Mutating a minibinder against an ECF sigma factor

Target, the RNA polymerase sigma-70 factor (ECF subfamily) of Microterricola gilva, or possibly one domain of it: MTGSRWGVELAVETFSSFYKQYYRLILTVAQQRLPSFSDAEDLTAEVFRIAWKYHSDGNELNLPWLYQVLRNVVGNEYRRTTRADQFSQRFGDQMLNSFAESPDSALEMRRLLQLLPLQERELIYMAYWEDLTGQEIAAILGCSPVTVRVRLMRARKKAQVADRAG

Starting binder, 63 residues: MSESEAERYRRVYRGLVRIYFGNPGLSPEERERRIRRLLEENGVSEEEYDNLPRYMFEIPERR

Modelled complex:
Amino acid sequence: MTGSRWGVELAVETFSSFYKQYYRLILTVAQQRLPSFSDAEDLTAEVFRIAWKYHSDGNELNLPWLYQVLRNVVGNEYRRTTRADQFSQRFGDQMLNSFAESPDSALEMRRLLQLLPLQERELIYMAYWEDLTGQEIAAILGCSPVTVRVRLMRARKKAQVADRAG
Amino acid sequence: MSESEAERYRRVYRGLVRIYFGNPGLSPEERERRIRRLLEENGVSEEEYDNLPRYMFEIPERR
């Protein structure tokens, strides 16, 4: 009788609560990956537009899924604008400031990260910069924590092998 | 902004991520209380928190 109208009203109320809870987090995470605050605002709006559509289609919203949407939107932006080099350089610069002892070590770290496929670079970023656990990363990626551990181990091995070959 | 301030903001960023991901069942009120404690422990004001993304991306003065 009134199911579709009531469903829309409940969906709006649930989405509004979800948006209010996570907006600042998503904006802050987007800013870590993008060169300007304006870009971060635009992509955050796109993330929540996707979340609204997903929720309106009858799906439950959750933070790991929302974070995956953010990663996808950012990735699409990098491909459209050829900004993938900017992300890798920015990440390398942040690693330099945190871990490198010398300019030569920083250049080598940046080179090693660029040798990894983008998906593996993002894994290292999530594990070491954002300090997410294997279980949290698994929830974001939709795979098992064991799979995350294996992928992280392989990504670290590739970096070590590349370093020795260089 | 000084290197010490940048480190403070990075600690708050990591703490914020951990509060959200490590505690999926928290009420909004409980989450807000934990965020306020995080800010207090790191000496970050409400104004700084409202602008956290901008402060974390500012290039330090070279002088």

The site was largely helical. The binder's first helix lay across target residues 21–32, 63–67 and 128–140, its second touched target Q21, and its third ran past target R24, Q31 and F37. All structures and binding outcomes here were computed, and none was measured experimentally. Each round mutated the incumbent, the best binder so far, and was judged against it.

1. R14→F replaced a first-helix arginine that hydrogen-bonded to the backbone of target Y128 and W129. According to the model, the mutation likely diminished binding. The variant could not be placed reliably, perhaps because a phenyl ring has no donor for backbone carbonyls.

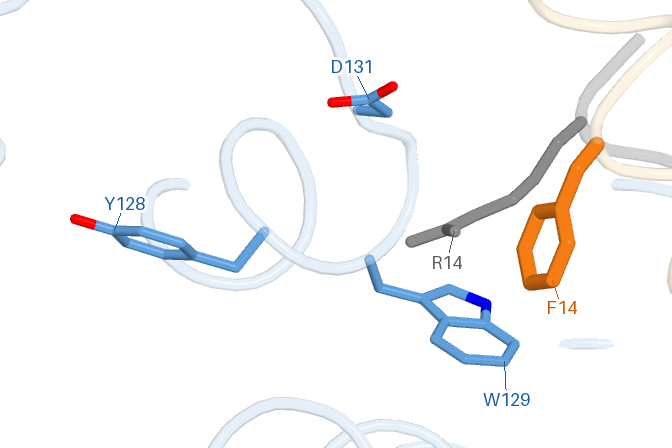
R14→F beside target Y128, W129 and D131, with the old side chain gray, the new one orange and target residues blue. Only one of the repeated predictions is pictured each time, with dashes for its possible hydrogen bonds; the text goes by what most predictions agree on, which may be fewer bonds.

2. R14→I + Y20→V altered the same arginine and a first-helix tyrosine that bonded to the backbone of target Q21 and lay against Y22, L25 and L63. Predicted binding was, tentatively, reduced. No dependable pose emerged. Both replacements were nonpolar and β-branched, a poor shape for helices, but their effects could not be separated.

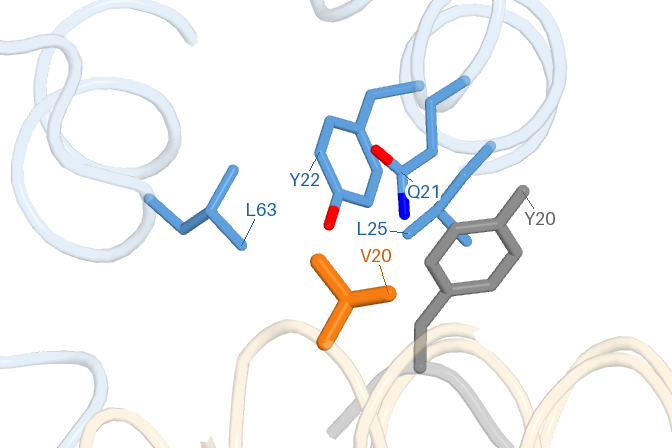
Y20→V with target Q21, Y22, L25 and L63.

3. L52→M changed a third-helix leucine that only grazed target T28. The modelled association seemed to improve, and the variant became the incumbent. Methionine likewise just brushed T28, while binder Y13 gained contact with target W129 and binder F57 left target R90. These contacts did not clearly explain the gain.

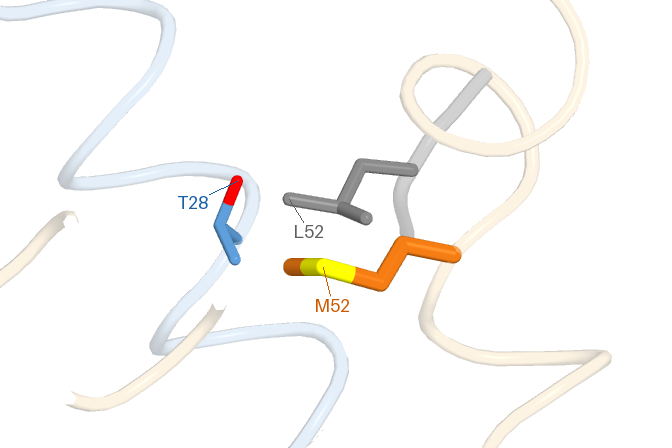
L52→M next to target T28.

4. F21→K + R31→S replaced a first-helix phenylalanine nestled among target L63, Y67, L132, E136 and I140, and a second-helix arginine bonded to target Q21. In the prediction, binding probably deteriorated sharply. The binder's position became uncertain. A charge in that mostly hydrophobic pocket would plausibly be costly, though the serine may have contributed.

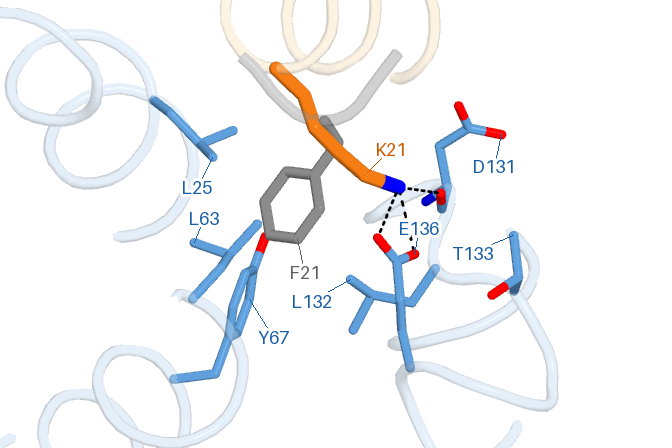
F21→K among target L63, Y67, L132 and E136.

5. I59→F enlarged a third-helix residue that rested against target R90. The model indicated that binding likely weakened. The phenylalanine found no lasting partner, and binder V17 lost contact with target E130. The rigid ring may have fitted this edge of the interface less well.

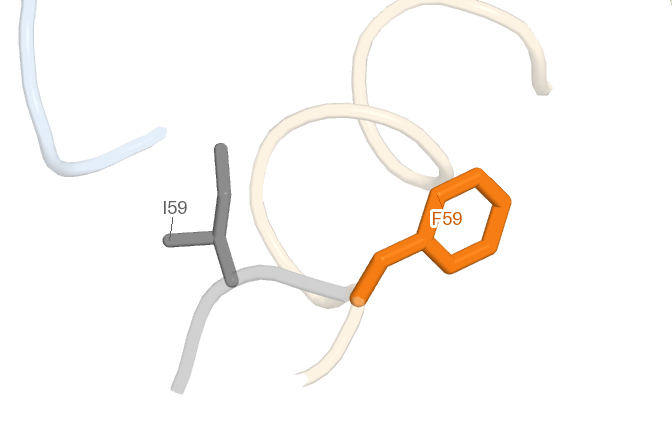
I59→F, with the earlier binder superposed on the variant's pose and no target residue near enough to draw.

6. F21→L + R54→M changed the pocket phenylalanine and a third-helix arginine that lightly touched target F37. Computed binding was, tentatively, much reduced. The model settled on no trustworthy arrangement. Leucine kept hydrophobicity but may have lacked the ring's breadth, although neither mutation was tested alone.

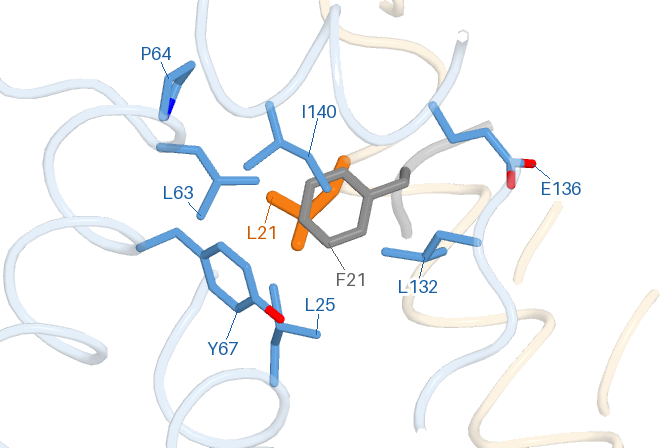
F21→L with target L63, Y67, L132 and I140.

7. F21→A cut the side chain between target L63, Y67, L132, E136 and I140 down to a methyl group. The predicted association seemed to deteriorate greatly. Docking was again unreliable. This single mutation suggested that the ring anchored the first helix, consistent with both earlier variants at this position.

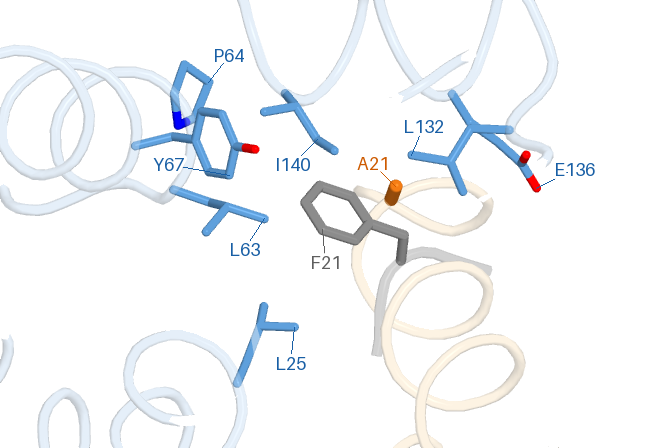
F21→A with target L63, P64, Y67, L132 and I140.

8. L16→S + P53→L replaced a first-helix leucine lying on target L25 and T28, and a third-helix proline touching target Q31. Modelled binding probably fell steeply. No credible pose was found. Serine may have removed useful hydrophobic surface, or leucine may have crowded the target helix, and the pair left this unresolved.

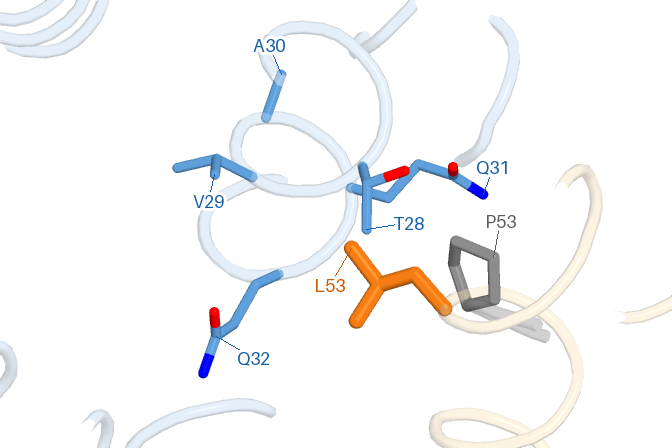
P53→L beside target T28, Q31 and Q32.

9. R14→N shortened the arginine that bonded to the backbone of target Y128 and W129 and, in this incumbent, also touched D131. From the model's output, binding was likely much diminished. The complex was poorly defined. Asparagine can donate hydrogen bonds, so, taken with phenylalanine and isoleucine, it suggested a need for arginine's reach or charge.

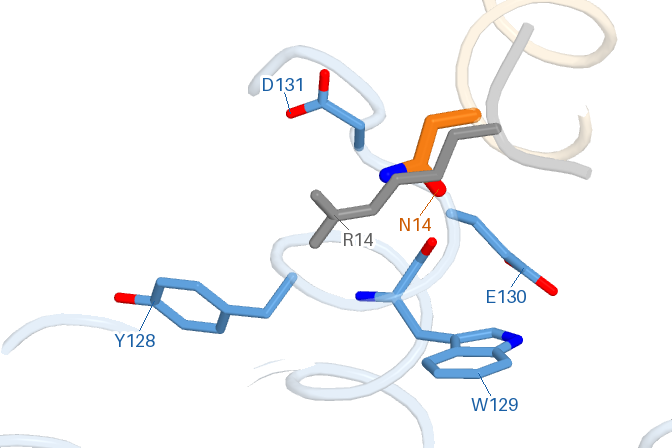
R14→N near target Y128, W129, E130 and D131.

10. R18→Y replaced a first-helix arginine that bonded to the backbone of target D131 and formed a salt bridge with E136. Expected binding was, tentatively, far lower. The variant had no well-supported placement. A neutral tyrosine presumably could not serve both the backbone and the carboxylate.

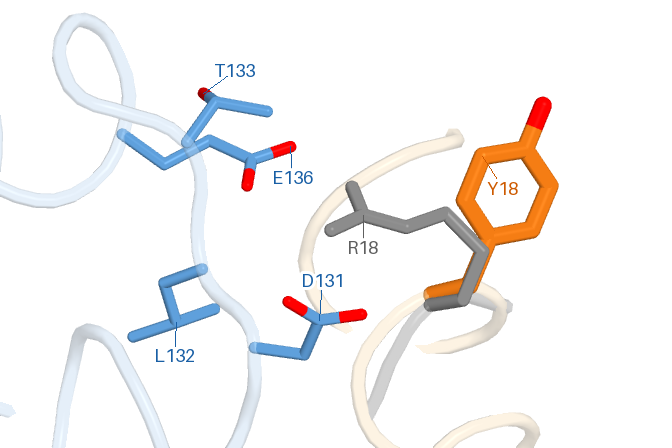
R18→Y, superposed on the earlier design's pose, with target D131, L132, T133 and E136.

11. P60→R changed a third-helix proline that had no consistent target contact. The computed association seemed to strengthen, and the mutation was carried forward. Arginine bonded to the backbone of target Q31, Q32 and L34 and leaned on Q94, plausibly capping the carbonyls at the end of a target helix. The pose shifted: binder R54 paired with target E41, binder M56 met target T28, and binder F57 made a backbone bond to target Q31. Binder Y13 and V17 lost contact with target W129 and E130, respectively.

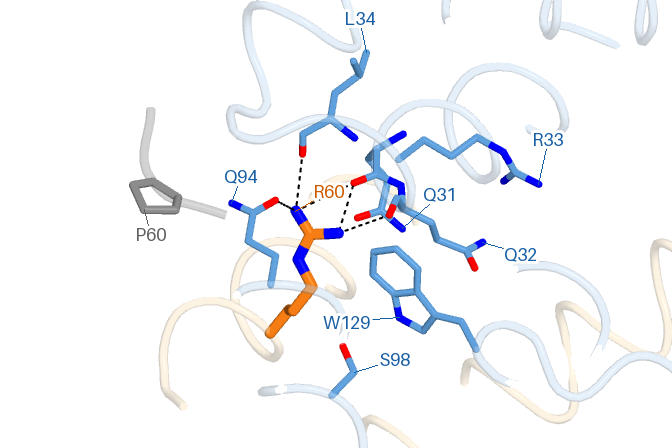
P60→R, with the earlier binder superposed on the variant's pose, beside target Q31, Q32, L34 and Q94.

12. V17→L + Y20→H changed two first-helix residues: a valine against target L132, E136 and I140, and the tyrosine contacting target Q21, Y22, L25 and L63. Predicted binding probably improved, and both mutations were kept. Leucine lay on target L25 and E130, while histidine retained Y22 and L25 without the bond to Q21. Binder R60 gained target F87 and a bond to the P35 backbone, and binder F57 left P35. Leucine's helix preference or histidine's compact ring may have helped, but neither was isolated.

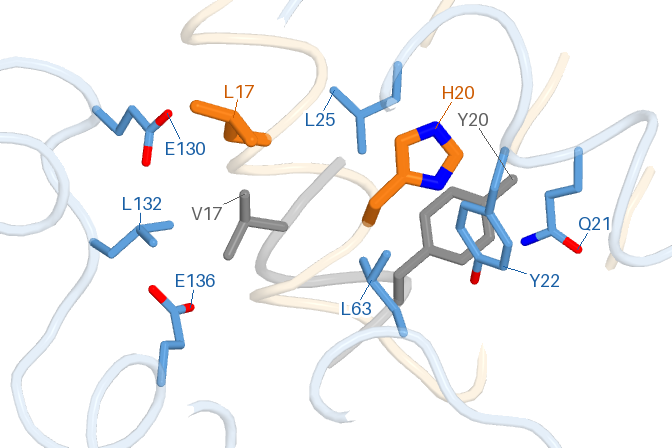
V17→L + Y20→H with target Y22, L25, E130 and L132.

13. R10→K exchanged a first-helix arginine lying on target W129 for another cation. By the model's account, binding likely declined. Lysine held no stable contact. Among other rearrangements, binder F21 lost target P64 and L132, and binder R60 lost its bond to target P35. A flat guanidinium group probably suited the tryptophan ring better than an amine.

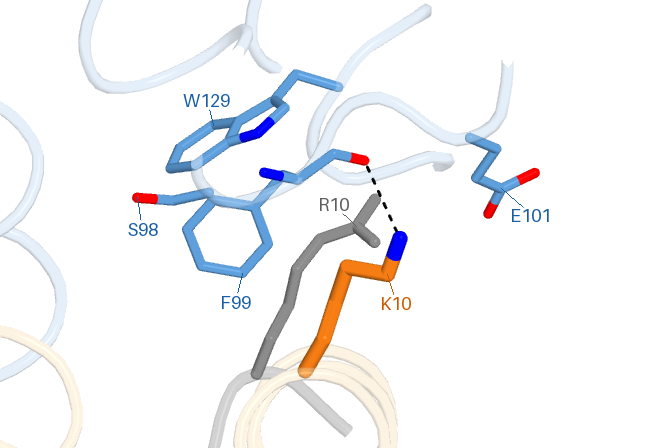
R10→K near target S98, F99 and W129.

14. L17→N put a polar residue of similar size where leucine touched target L25 and E130. Modelled binding was, tentatively, greatly reduced. Asparagine bonded to the E130 backbone and touched target L132, but binder R10 lost target W129 and binder Y13 lost its packing on target V29 and E130. The new bond apparently could not replace the nonpolar surface that leucine, or valine before it, supplied.

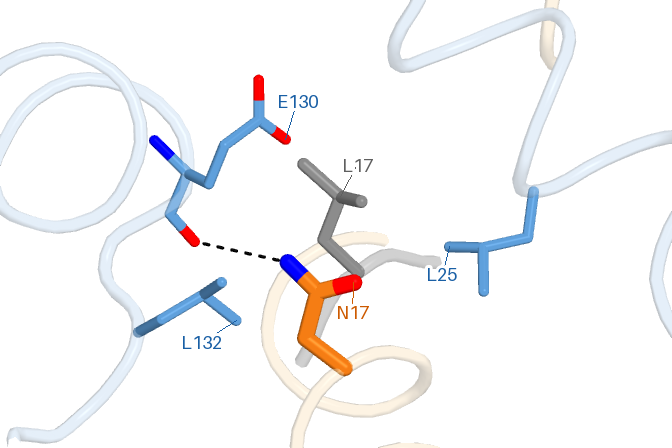
L17→N with target L25, E130 and L132.

15. R60→K replaced the arginine that bonded to the backbone of target Q31, L34 and P35 and rested on F87. The predicted association seemed to deteriorate. Lysine kept the bonds to Q31 and L34, lost P35 and F87, and sat near the like charge of target R90, while binder M56 left target T28. Positive charge alone appeared insufficient without arginine's broad spread of donors.

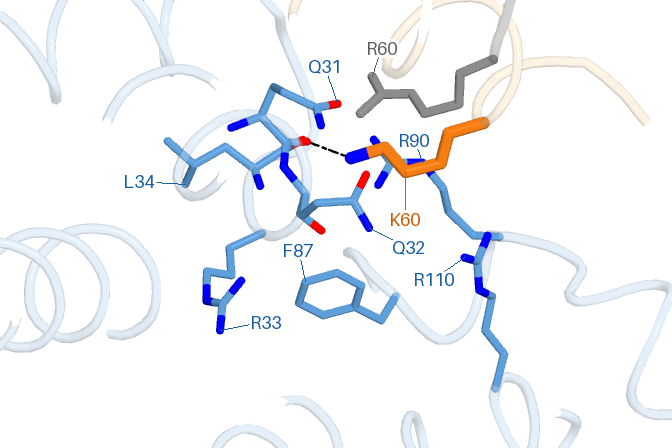
R60→K with target Q31, L34, F87 and R90.

16. Y49→W + R60→L altered that same arginine and a third-helix tyrosine that lay against target R24 and bonded to it through the backbone. Computed binding probably deteriorated severely. Tryptophan preserved the R24 contacts, whereas leucine merely touched target Q32, and the salt bridge from binder R54 to target E41 vanished. The lost bonds at position 60 were the likelier cause, though tryptophan was not tested separately.

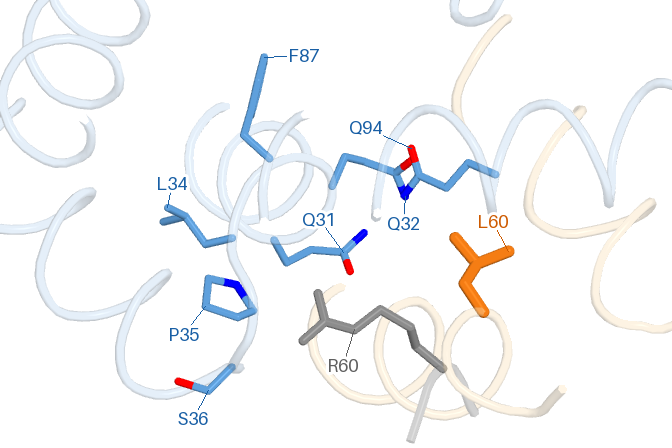
R60→L beside target Q31, Q32, L34 and P35.

17. R60→P restored the original proline in place of the arginine bonded to target Q31, L34 and P35. The model suggested that binding was likely much weakened. Proline made no persistent contact, binder F21 lost target P64, and binder M56 lost target T28. As with the other replacements here, giving up arginine's hydrogen-bond network seemed to loosen contacts elsewhere.

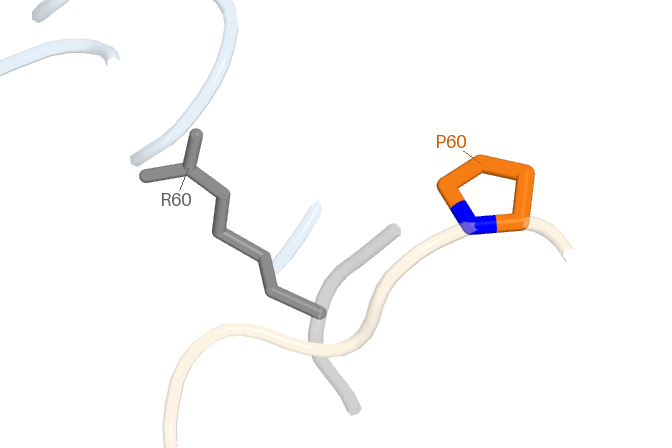
R60→P, with the earlier binder superposed on the variant's pose and no target residue close enough to show.

The best design was the round 12 variant, carrying V17→L + Y20→H + L52→M + P60→R. Its interface was modelled with confidence, and it was predicted to bind far better than the starting binder.

Final sequence: MSESEAERYRRVYRGLLRIHFGNPGLSPEERERRIRRLLEENGVSEEEYDNMPRYMFEIRERR

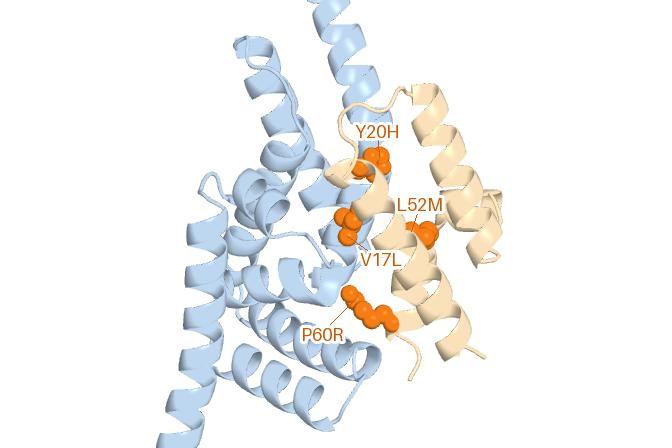
The final complex, with the target pale blue, the binder pale orange and the side chains that differ from the start as orange spheres.

For this target, the predictions favored a hydrophobic core on the binder's first helix: phenylalanine at 21 in the pocket of target L63, Y67, L132 and I140, and a nonpolar residue such as leucine at 17. They also favored arginine at binder position 10 against target W129, at 18 by target D131 and E136, and at 60 against the backbone of target Q31, L34 and P35. Arginine was preferred at 14 too, although it was not among the final design's main contacts.

Binder Y13, H20, Y49, D50, P53, R54, M56 and F57 completed the interface, with D50 and R54 pairing with target R24 and E41, but none of these was mutated alone. Methionine at 52 was favored for unclear reasons. The predictions argued against shrinking or charging binder position 21, making 17 polar, placing phenylalanine at 59, and replacing the arginines at 10, 14, 18 or 60, even with lysine where that was tried.